Biochemist: The target is orotidine 5'-phosphate decarboxylase from Actinomycetes: MERAGRQEEARGKRYAWGDQKDGMEPASQIIIALDCDNRATAQNIVDQLGDECRFYKVGLELLTAAGPEFVEHLVARGKEVFLDLKLFEIPNSVAGAVHAAGALGVSLVTVHSMGGTGIMAAAVDAARDFPELRVLALTVVTSMTDSDLADIGLGVSTESQVLRLAGLAKRAGCHGVIASPQEVSALRGLLGGDALIVTPGVALPGDSPGEHTRPGTPRAAIAAGASHVVVGRTVTRAMDPASAFRSVRDNLQPQ

The starting design is an 89-residue minibinder: MTKKEEDKRLEAKGLLLIAIFNALTAEAIENGGKDKKKYEKRLKKLIKNIKKFIKLTAKNPLLEDYQKVLAGFIEQLEEFIEKLEKMSS

Here is the predicted structure of the unmutated complex.
């Protein structure tokens, strides 16, 4: 009943992710990463997935190759777009990029938390003009290890640093975070029921982990508190992308 | 759509091209030596998209400042591509 904003769900009772929130369709929790280098390939995937996939991630590679017109095209076809820019610039440049994303009808945009609360606050402030736009913070990229952090002078575990940066993102007003599957449960506890937790690095049972160091299944990530999962090559490079998409969707359904 | 809404969407495209320039050049500075051909290709694609924007908006005075900034980026991108080409021994 009460979905947006805050509160109480079914009675008091109800929070977005920790309280068995009802009404969210499994397909709406799946973001397909268009990790390709040309518009034609991306469009072919979008056409094959049709109305079943409503949410796409566009990163720097595709955005560079296809230009802003492709983002506009996806939005015009009723798709939600996650524009994964990983913004790490001075506050005025970040604000300009977030404003551009909002004006094009983008749903999610990323900003790097290691740029500090000033950069994240600039992103959040720019997003206020666009009620459908949410700002996600990146904390520690999923490929980094504790040793990688030590090499850049951070003497803490990846887990501790992720929580620290997520806390900064919350204080800056970010709407959510990007998180690996292993981080989701702790981040849901830290961030509360209303935050978005968008999780790449998931694999179906029996799949190889790919390039992520801490994989999980889509179902496990959602059960742990993720709001969305990001799936790339498992779907976009499948023999039948639509069938692969349905396998991800079916994995998310309660059993 | 109204003319005002169309102009806002064109302005957003200009801003997004600026954001792409900033993100791509930063990534290419960091990684271009390891993957020279990849970044040469991406920088050339950005130039192509910038030129399309300038051409499509050429007679719109509201976008003149964006056109000037983006035209300057073409020169910087061409210099960067030239530097990448010279990095291999």
């Amino acid at each position: 009943m009460e979905r947006a904003g805050r509160q109480e769900e079914a009675r008091g009772k109800r929070y977005a992710w920790g309280d068995q929130k009802d009404g969210m369709e499994p397909a709406s929790q799946i973001i397909i990463a268009l990790d390709c280098d040309n518009r034609a390939t991306a469009q072919n995937i979008v056409d094959q997935l049709g109305d079943e996939c409503r949410f796409y991630k566009v990163g720097l590679e595709l955005l560079t190759a296809a230009g802003p017109e492709f983002v506009e095209h996806l939005v015009a076809r009723g798709k939600e777009v996650f524009l994964d820019l990983k913004l790490f610039e001075i506050p005025n440049s970040v604000a300009g990029a977030v404003h551009a994303a909002g004006a094009l009808g983008v749903s999610l945009v990323t900003v790097h938390s290691m740029g500090g609360t000033g950069i994240m606050a600039a992103a959040v402030d720019a997003a206020r003009d666009f009620p459908e736009l949410r700002v996600l913070a990146l904390t520690v990229v999923t490929s980094m290890t504790d040793s990688d952090l030590a090499d850049i002078g951070l003497g803490v575990s990846t887990e501790s640093q992720v929580l620290r940066l997520a806390g900064l993102a919350k204080r800056a007003g970010c709407h959510g975070v990007i998180a690996s599957p292993q981080e989701v449960s702790a981040l849901r506890g830290l961030l509360g029921g209303d935050a978005l937790i968008v999780t790449p690095g998931v694999a179906l049972p029996g799949d190889s982990p790919g390039e992520h160091t801490r994989p999980g299944t889509p179902r496990a990530a959602i059960a742990a508190g993720a709001s969305h999962v990001v799936v790339g090559r498992t779907v976009t490079r499948a023999m039948d992308p639509a069938s692969a998409f349905r396998s991800v969707r079916d994995n998310l359904q309660p059993q | 759509m109204t003319k005002k809404e169309e102009d806002k969407r064109l302005e957003a495209k200009g801003l997004l091209l600026i954001a792409i320039f900033n993100a791509l050049t930063a990534e290419a500075i960091e990684n271009g030596g390891k993957d020279k051909k990849k970044y040469e290709k991406r920088l050339k694609k950005l130039i192509k998209n910038i030129k399309k924007f300038i051409k499509l908006t050429a007679k719109n005075p509201l976008l003149e400042d964006y056109q000037k900034v983006l035209a300057g980026f073409i020169e910087q991108l061409e210099e960067f591509i030239e530097k990448l080409e010279k990095m291999s021994s």

Where do they meet?

Structural biologist: Binder helix 1 lies along a largely nonpolar patch that includes target L60, L63, P68, A97, A100 and L104, and forms salt bridges with E72. Helix 2 reaches target D37, E61, T64 and A65. All structures and binding effects here are computed predictions, with no measurements behind them.

Biochemist: The first design replaces A with Q at position 19 and L with K at 24. The old residues touch target A97 and L60, respectively. I'd say recognition suffers. True?

Structural biologist: True, predicted recognition is badly impaired, and no reliable pose emerges. Both replacements probably put polar groups against nonpolar surface. The start remains the incumbent.

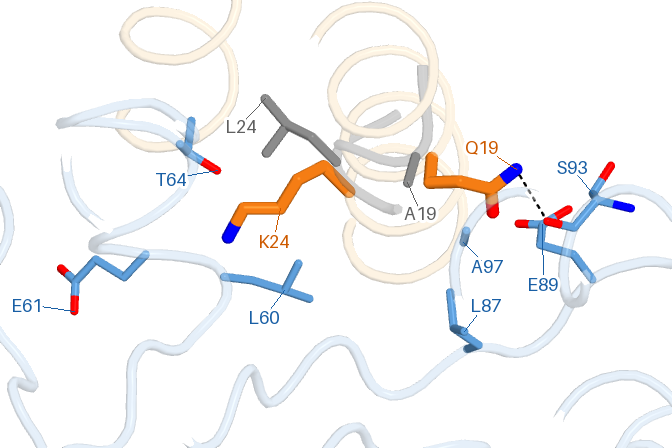
A to Q at 19 and L to K at 24 near target A97 and L60, with old side chains gray, new ones orange and target residues blue. Here and below, any dashes link polar atoms that lie close in one sampled model; the text counts only contacts that most of the models share.

Biochemist: Next come A to F at 12, N to H at 22, A to E at 23 and L to T at 24. Binder A12 rests on target A100 and L104, N22 grazes E89 and S93, and A23 and L24 meet L60. What is the net effect?

Structural biologist: A large predicted loss, with no dependable placement. The phenylalanine may be too bulky, and glutamate is a poor partner for leucine.

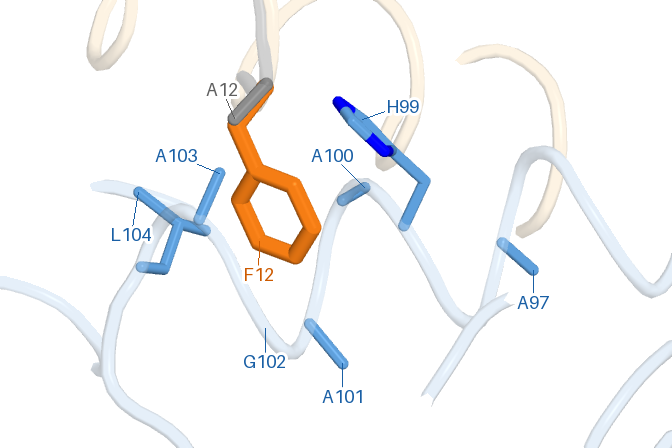
A to F at 12, overlaid on the earlier pose, near target A100 and L104.

Biochemist: Is R to Q at 9 with A to M at 19 neutral? Binder R9 forms a salt bridge with target E72, and A19 touches A97.

Structural biologist: No, it's predicted to be strongly detrimental, leaving the pose uncertain. Glutamine cannot keep the charge pairing, and methionine may crowd the surface.

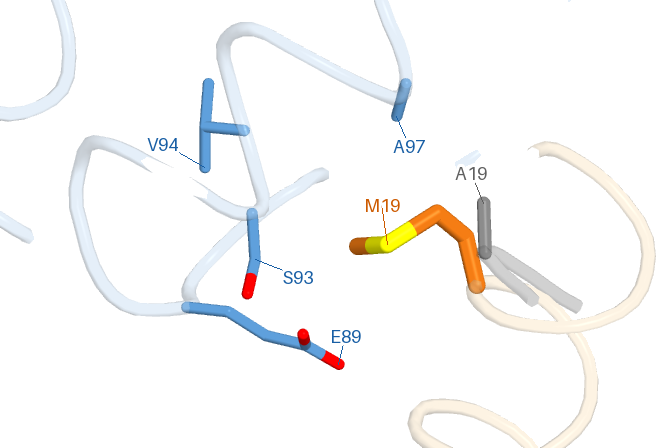
A to M at 19 near target S93, V94 and A97.

Biochemist: Take L to A at 16, K to D at 41, R to K at 42 and L to T at 46. Binder L16 contacts target L63, P68 and L83, K41 pairs with D37, R42 pairs with E61, and L46 brushes T64. Is binding preserved, improved or reduced?

Structural biologist: Sharply reduced in the prediction, with no settled pose. Alanine plausibly leaves a cavity, while aspartate would repel target D37.

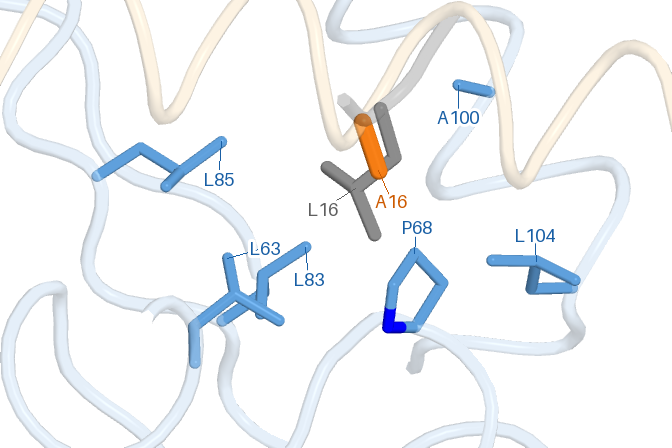
L to A at 16, overlaid on the earlier pose, near target L63, P68 and L83.

Biochemist: Would I regret ordering A to Y at 23 with L to F at 46? The alanine sits on target L60, and the leucine just reaches T64.

Structural biologist: Probably; predicted binding is far worse, without a convincing pose. One ring or both may not fit, but this pair cannot tell us which.

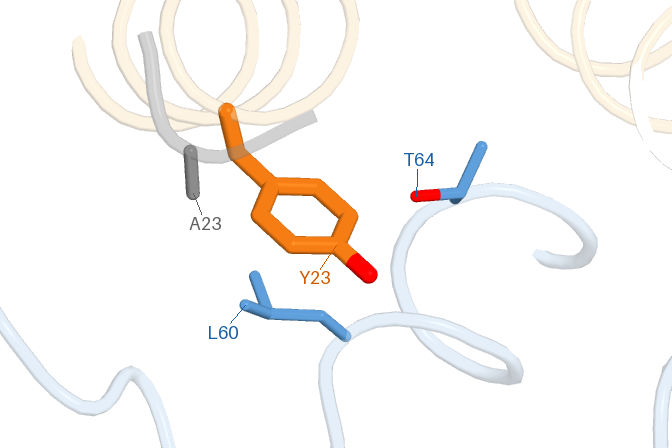
A to Y at 23 beside target L60 and T64.

Biochemist: Evaluate K to V at 13 with A to V at 19. Binder K13 lies against target P68 and pairs with E72; A19 meets A97.

Structural biologist: Predicted affinity drops steeply, and the placement is unreliable. Valine cannot form the salt bridge, and its branching suits helices poorly, so either replacement could contribute.

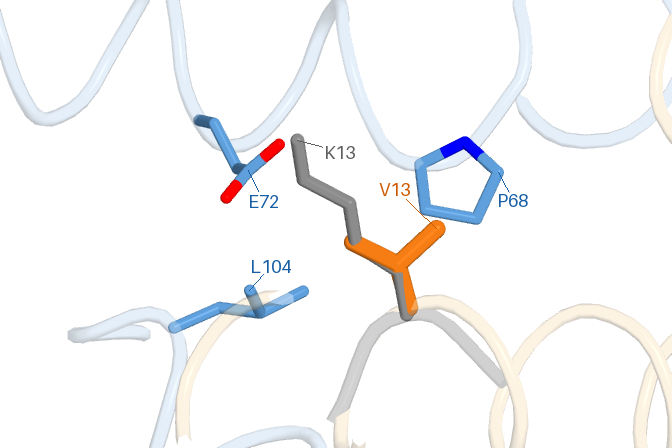
K to V at 13 near target P68 and E72.

Biochemist: Now A to S at 12, L to P at 15, L to N at 24 and R to K at 42. The old residues meet target A100 and L104, A100, L60, and E61, respectively. These would impair recognition. True?

Structural biologist: True, and severely, by prediction. No trustworthy pose remains. Proline likely distorts helix 1, while serine and asparagine weaken its nonpolar face.

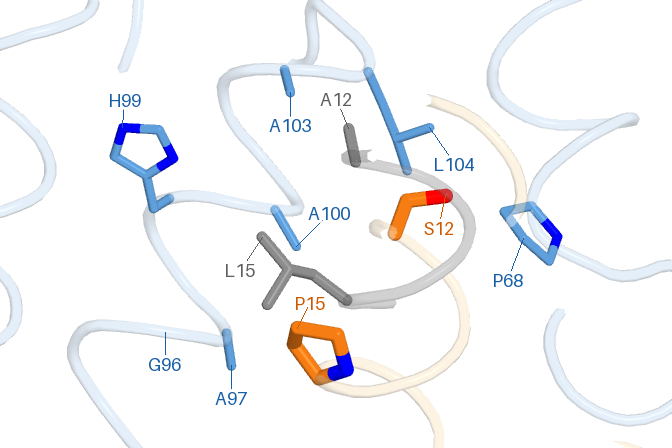
A to S at 12 and L to P at 15 near target A100 and L104.

Biochemist: What is the net effect of K to P at 13, A to W at 23, E to D at 27 and K to E at 45? Binder K13 contacts target P68 and E72, A23 touches L60, E27 grazes it, and K45 meets A65 and hydrogen-bonds to the D37 backbone.

Structural biologist: A large predicted loss. The new P13, W23 and E45 still touch target P68, L60 and A65, but D27 has no steady partner. The salt bridges to target E72 and the bond to D37 disappear, and new bridges to D129 and E69 apparently cannot compensate.

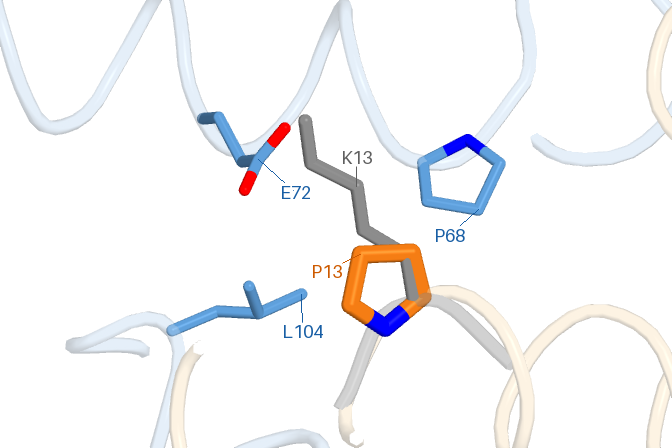
K to P at 13 beside target P68 and E72.

Biochemist: Is it neutral to combine I to L at 20, N to R at 22, R to K at 42 and L to A at 46? Binder I20 contacts target L63 and T64, and R42 pairs with E61. N22 skims E89 and S93, and L46 skims T64.

Structural biologist: No, it's heavily detrimental in the model. Binder L20 adds target L60, R22 touches E89 and hydrogen-bonds to S93, and A46 still skims T64. Binder K42 loses target E61, which may matter, though the contacts hardly explain so large a drop.

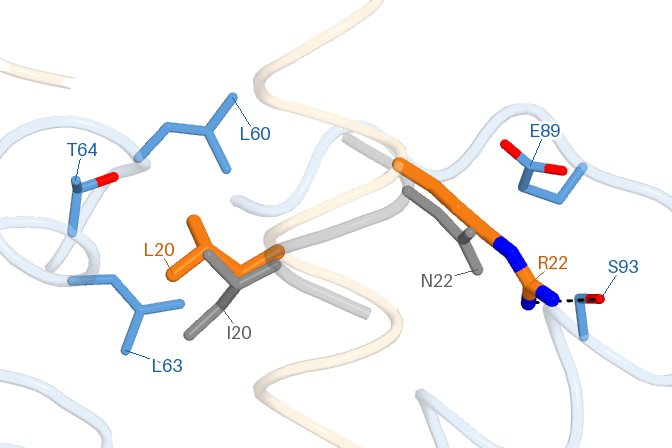
I to L at 20 and N to R at 22 near target L60, L63, T64, E89 and S93.

Biochemist: Consider A to R at 26 and N to V at 49. The alanine has no steady contact, and the asparagine hydrogen-bonds to the backbone of target T64. Preserved, improved or reduced?

Structural biologist: Predicted binding is improved, and this becomes the incumbent. Binder R26 reaches a target loop, pairing with E89, lying against F88 and hydrogen-bonding to the K86 and F88 backbones. Binder V49 settles on target G67, and L16 trades L63 for L85. Arginine's reach and charge seem well suited to that loop, but neither replacement is isolated.

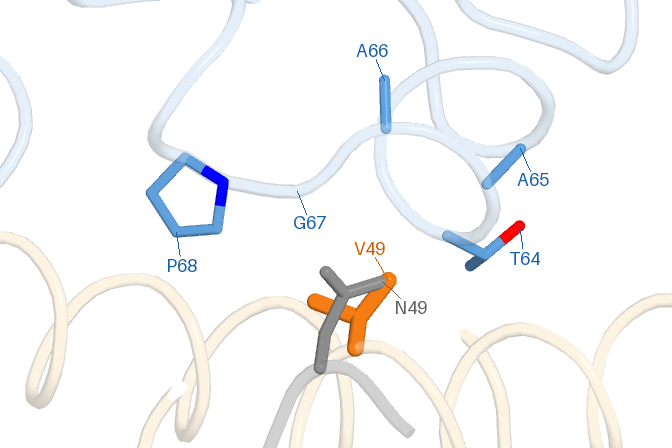
N to V at 49 near target T64 and G67.

Biochemist: On that incumbent, would I regret L to H at 16, L to G at 17, A to R at 19 and R to K at 26? Binder L16 contacts target P68, L83 and L85, L17 touches P68, A19 grazes L85 and A97, and R26 holds the loop.

Structural biologist: Probably; computed binding is much worse, with no credible pose. Losing the leucines likely erodes the nonpolar face, arginine may crowd position 19, and lysine offers fewer hydrogen-bonding options at 26.

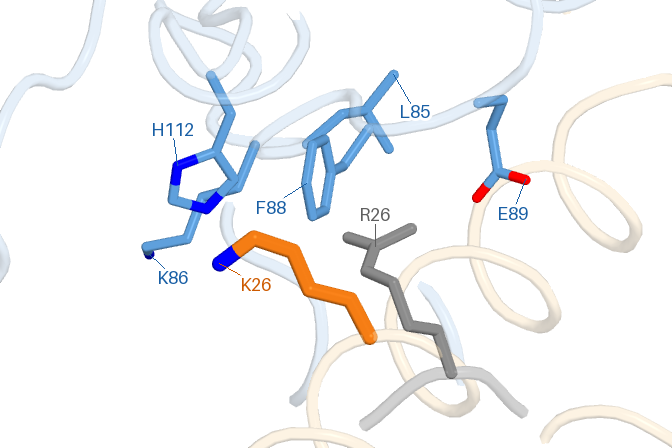
R to K at 26, overlaid on the earlier pose, near target K86, F88 and E89.

Biochemist: Evaluate G to A at 14, A to T at 23, R to M at 42 and L to F at 46. Binder G14 has no steady partner, A23 touches target L60, R42 pairs with E61, and L46 shares a backbone hydrogen bond with T64.

Structural biologist: Predicted affinity increases, so these replacements carry forward in a new incumbent. Binder T23 keeps target L60 and hydrogen-bonds to the L85 backbone. M42 gives up the salt bridge but lies against L60 and E61, and F46 adds packing on T64. A14 makes no steady contact but may stabilize the helix. Credit is shared, although F46 fitting here points to tyrosine as the earlier problem.

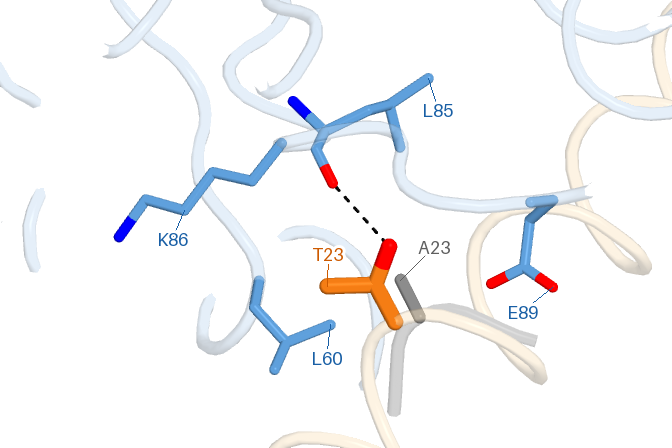
A to T at 23 near target L60 and L85.

Biochemist: Next, N to V at 22 and F to V at 46. Binder N22 now rests on target E89, while F46 packs against T64 and bonds to its backbone. Recognition would be impaired. True?

Structural biologist: True, predicted recognition is impaired, and the incumbent stays. Both valines keep those contacts, but binder L16 and T23 lose their hold on target L85, while A19 gains A97. A small shift of helix 1 may be responsible.

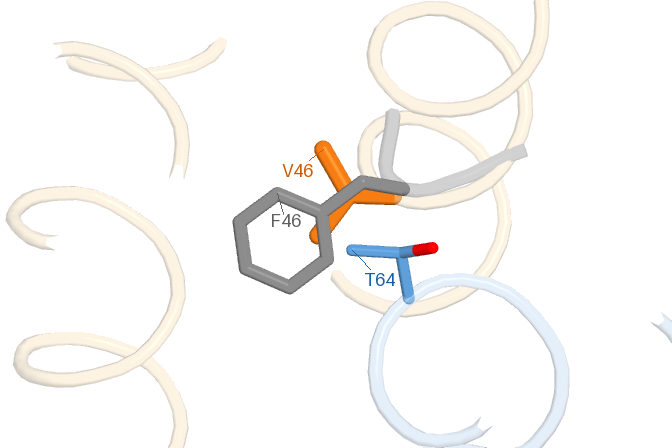
F to V at 46 beside target T64.

Biochemist: What is the net effect of R to Q at 9, M to R at 42, K to I at 45 and V to F at 49? Binder R9 pairs with target E72, M42 contacts L60 and E61, K45 meets D37 and A65, and V49 touches G67.

Structural biologist: A large predicted loss. Binder Q9 bonds to the target A103 backbone instead, I45 keeps only A65, and F46 loses its backbone bond. R42 regains the E61 bridge and F49 spreads over target A65 to G67, but the lost charge pairs probably outweigh that.

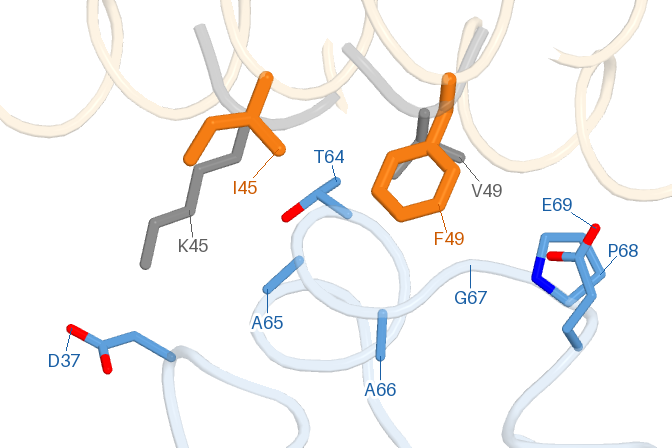
V to F at 49 and K to I at 45 near target D37, A65, A66 and G67.

Biochemist: Which design is best overall?

Structural biologist: The one carrying A14, T23, R26, M42, F46 and V49, which has a confident interface and better predicted binding than the start: MTKKEEDKRLEAKALLLIAIFNTLTREAIENGGKDKKKYEKMLKKFIKVIKKFIKLTAKNPLLEDYQKVLAGFIEQLEEFIEKLEKMSS

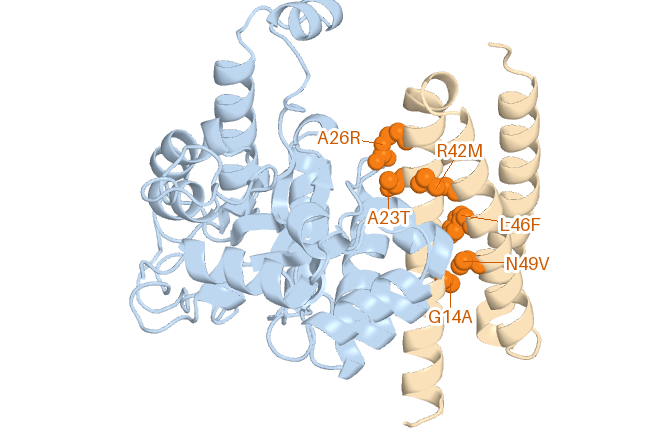
The final complex, with the target pale blue, the binder pale orange and side chains differing from the start as orange spheres.

Biochemist: So what does this target want?

Structural biologist: The predictions favor a nonpolar face on binder helix 1: alanine at 12 and 19, leucine at 15, 16, 17 and 24, and isoleucine at 20. Position 23 suits a small residue, with threonine able to bond to the target backbone. Around that face they favor positive side chains: R9 and K13 for target E72, R26 for E89 and its loop, and K41 and K45 for D37. On helix 2, M42, F46 and V49 supply nonpolar packing.

They disfavor proline in helix 1, enlarging 19, big rings at 23, polar replacements for the leucines, and acids facing target D37. Every design combines replacements, so these preferences remain inferences.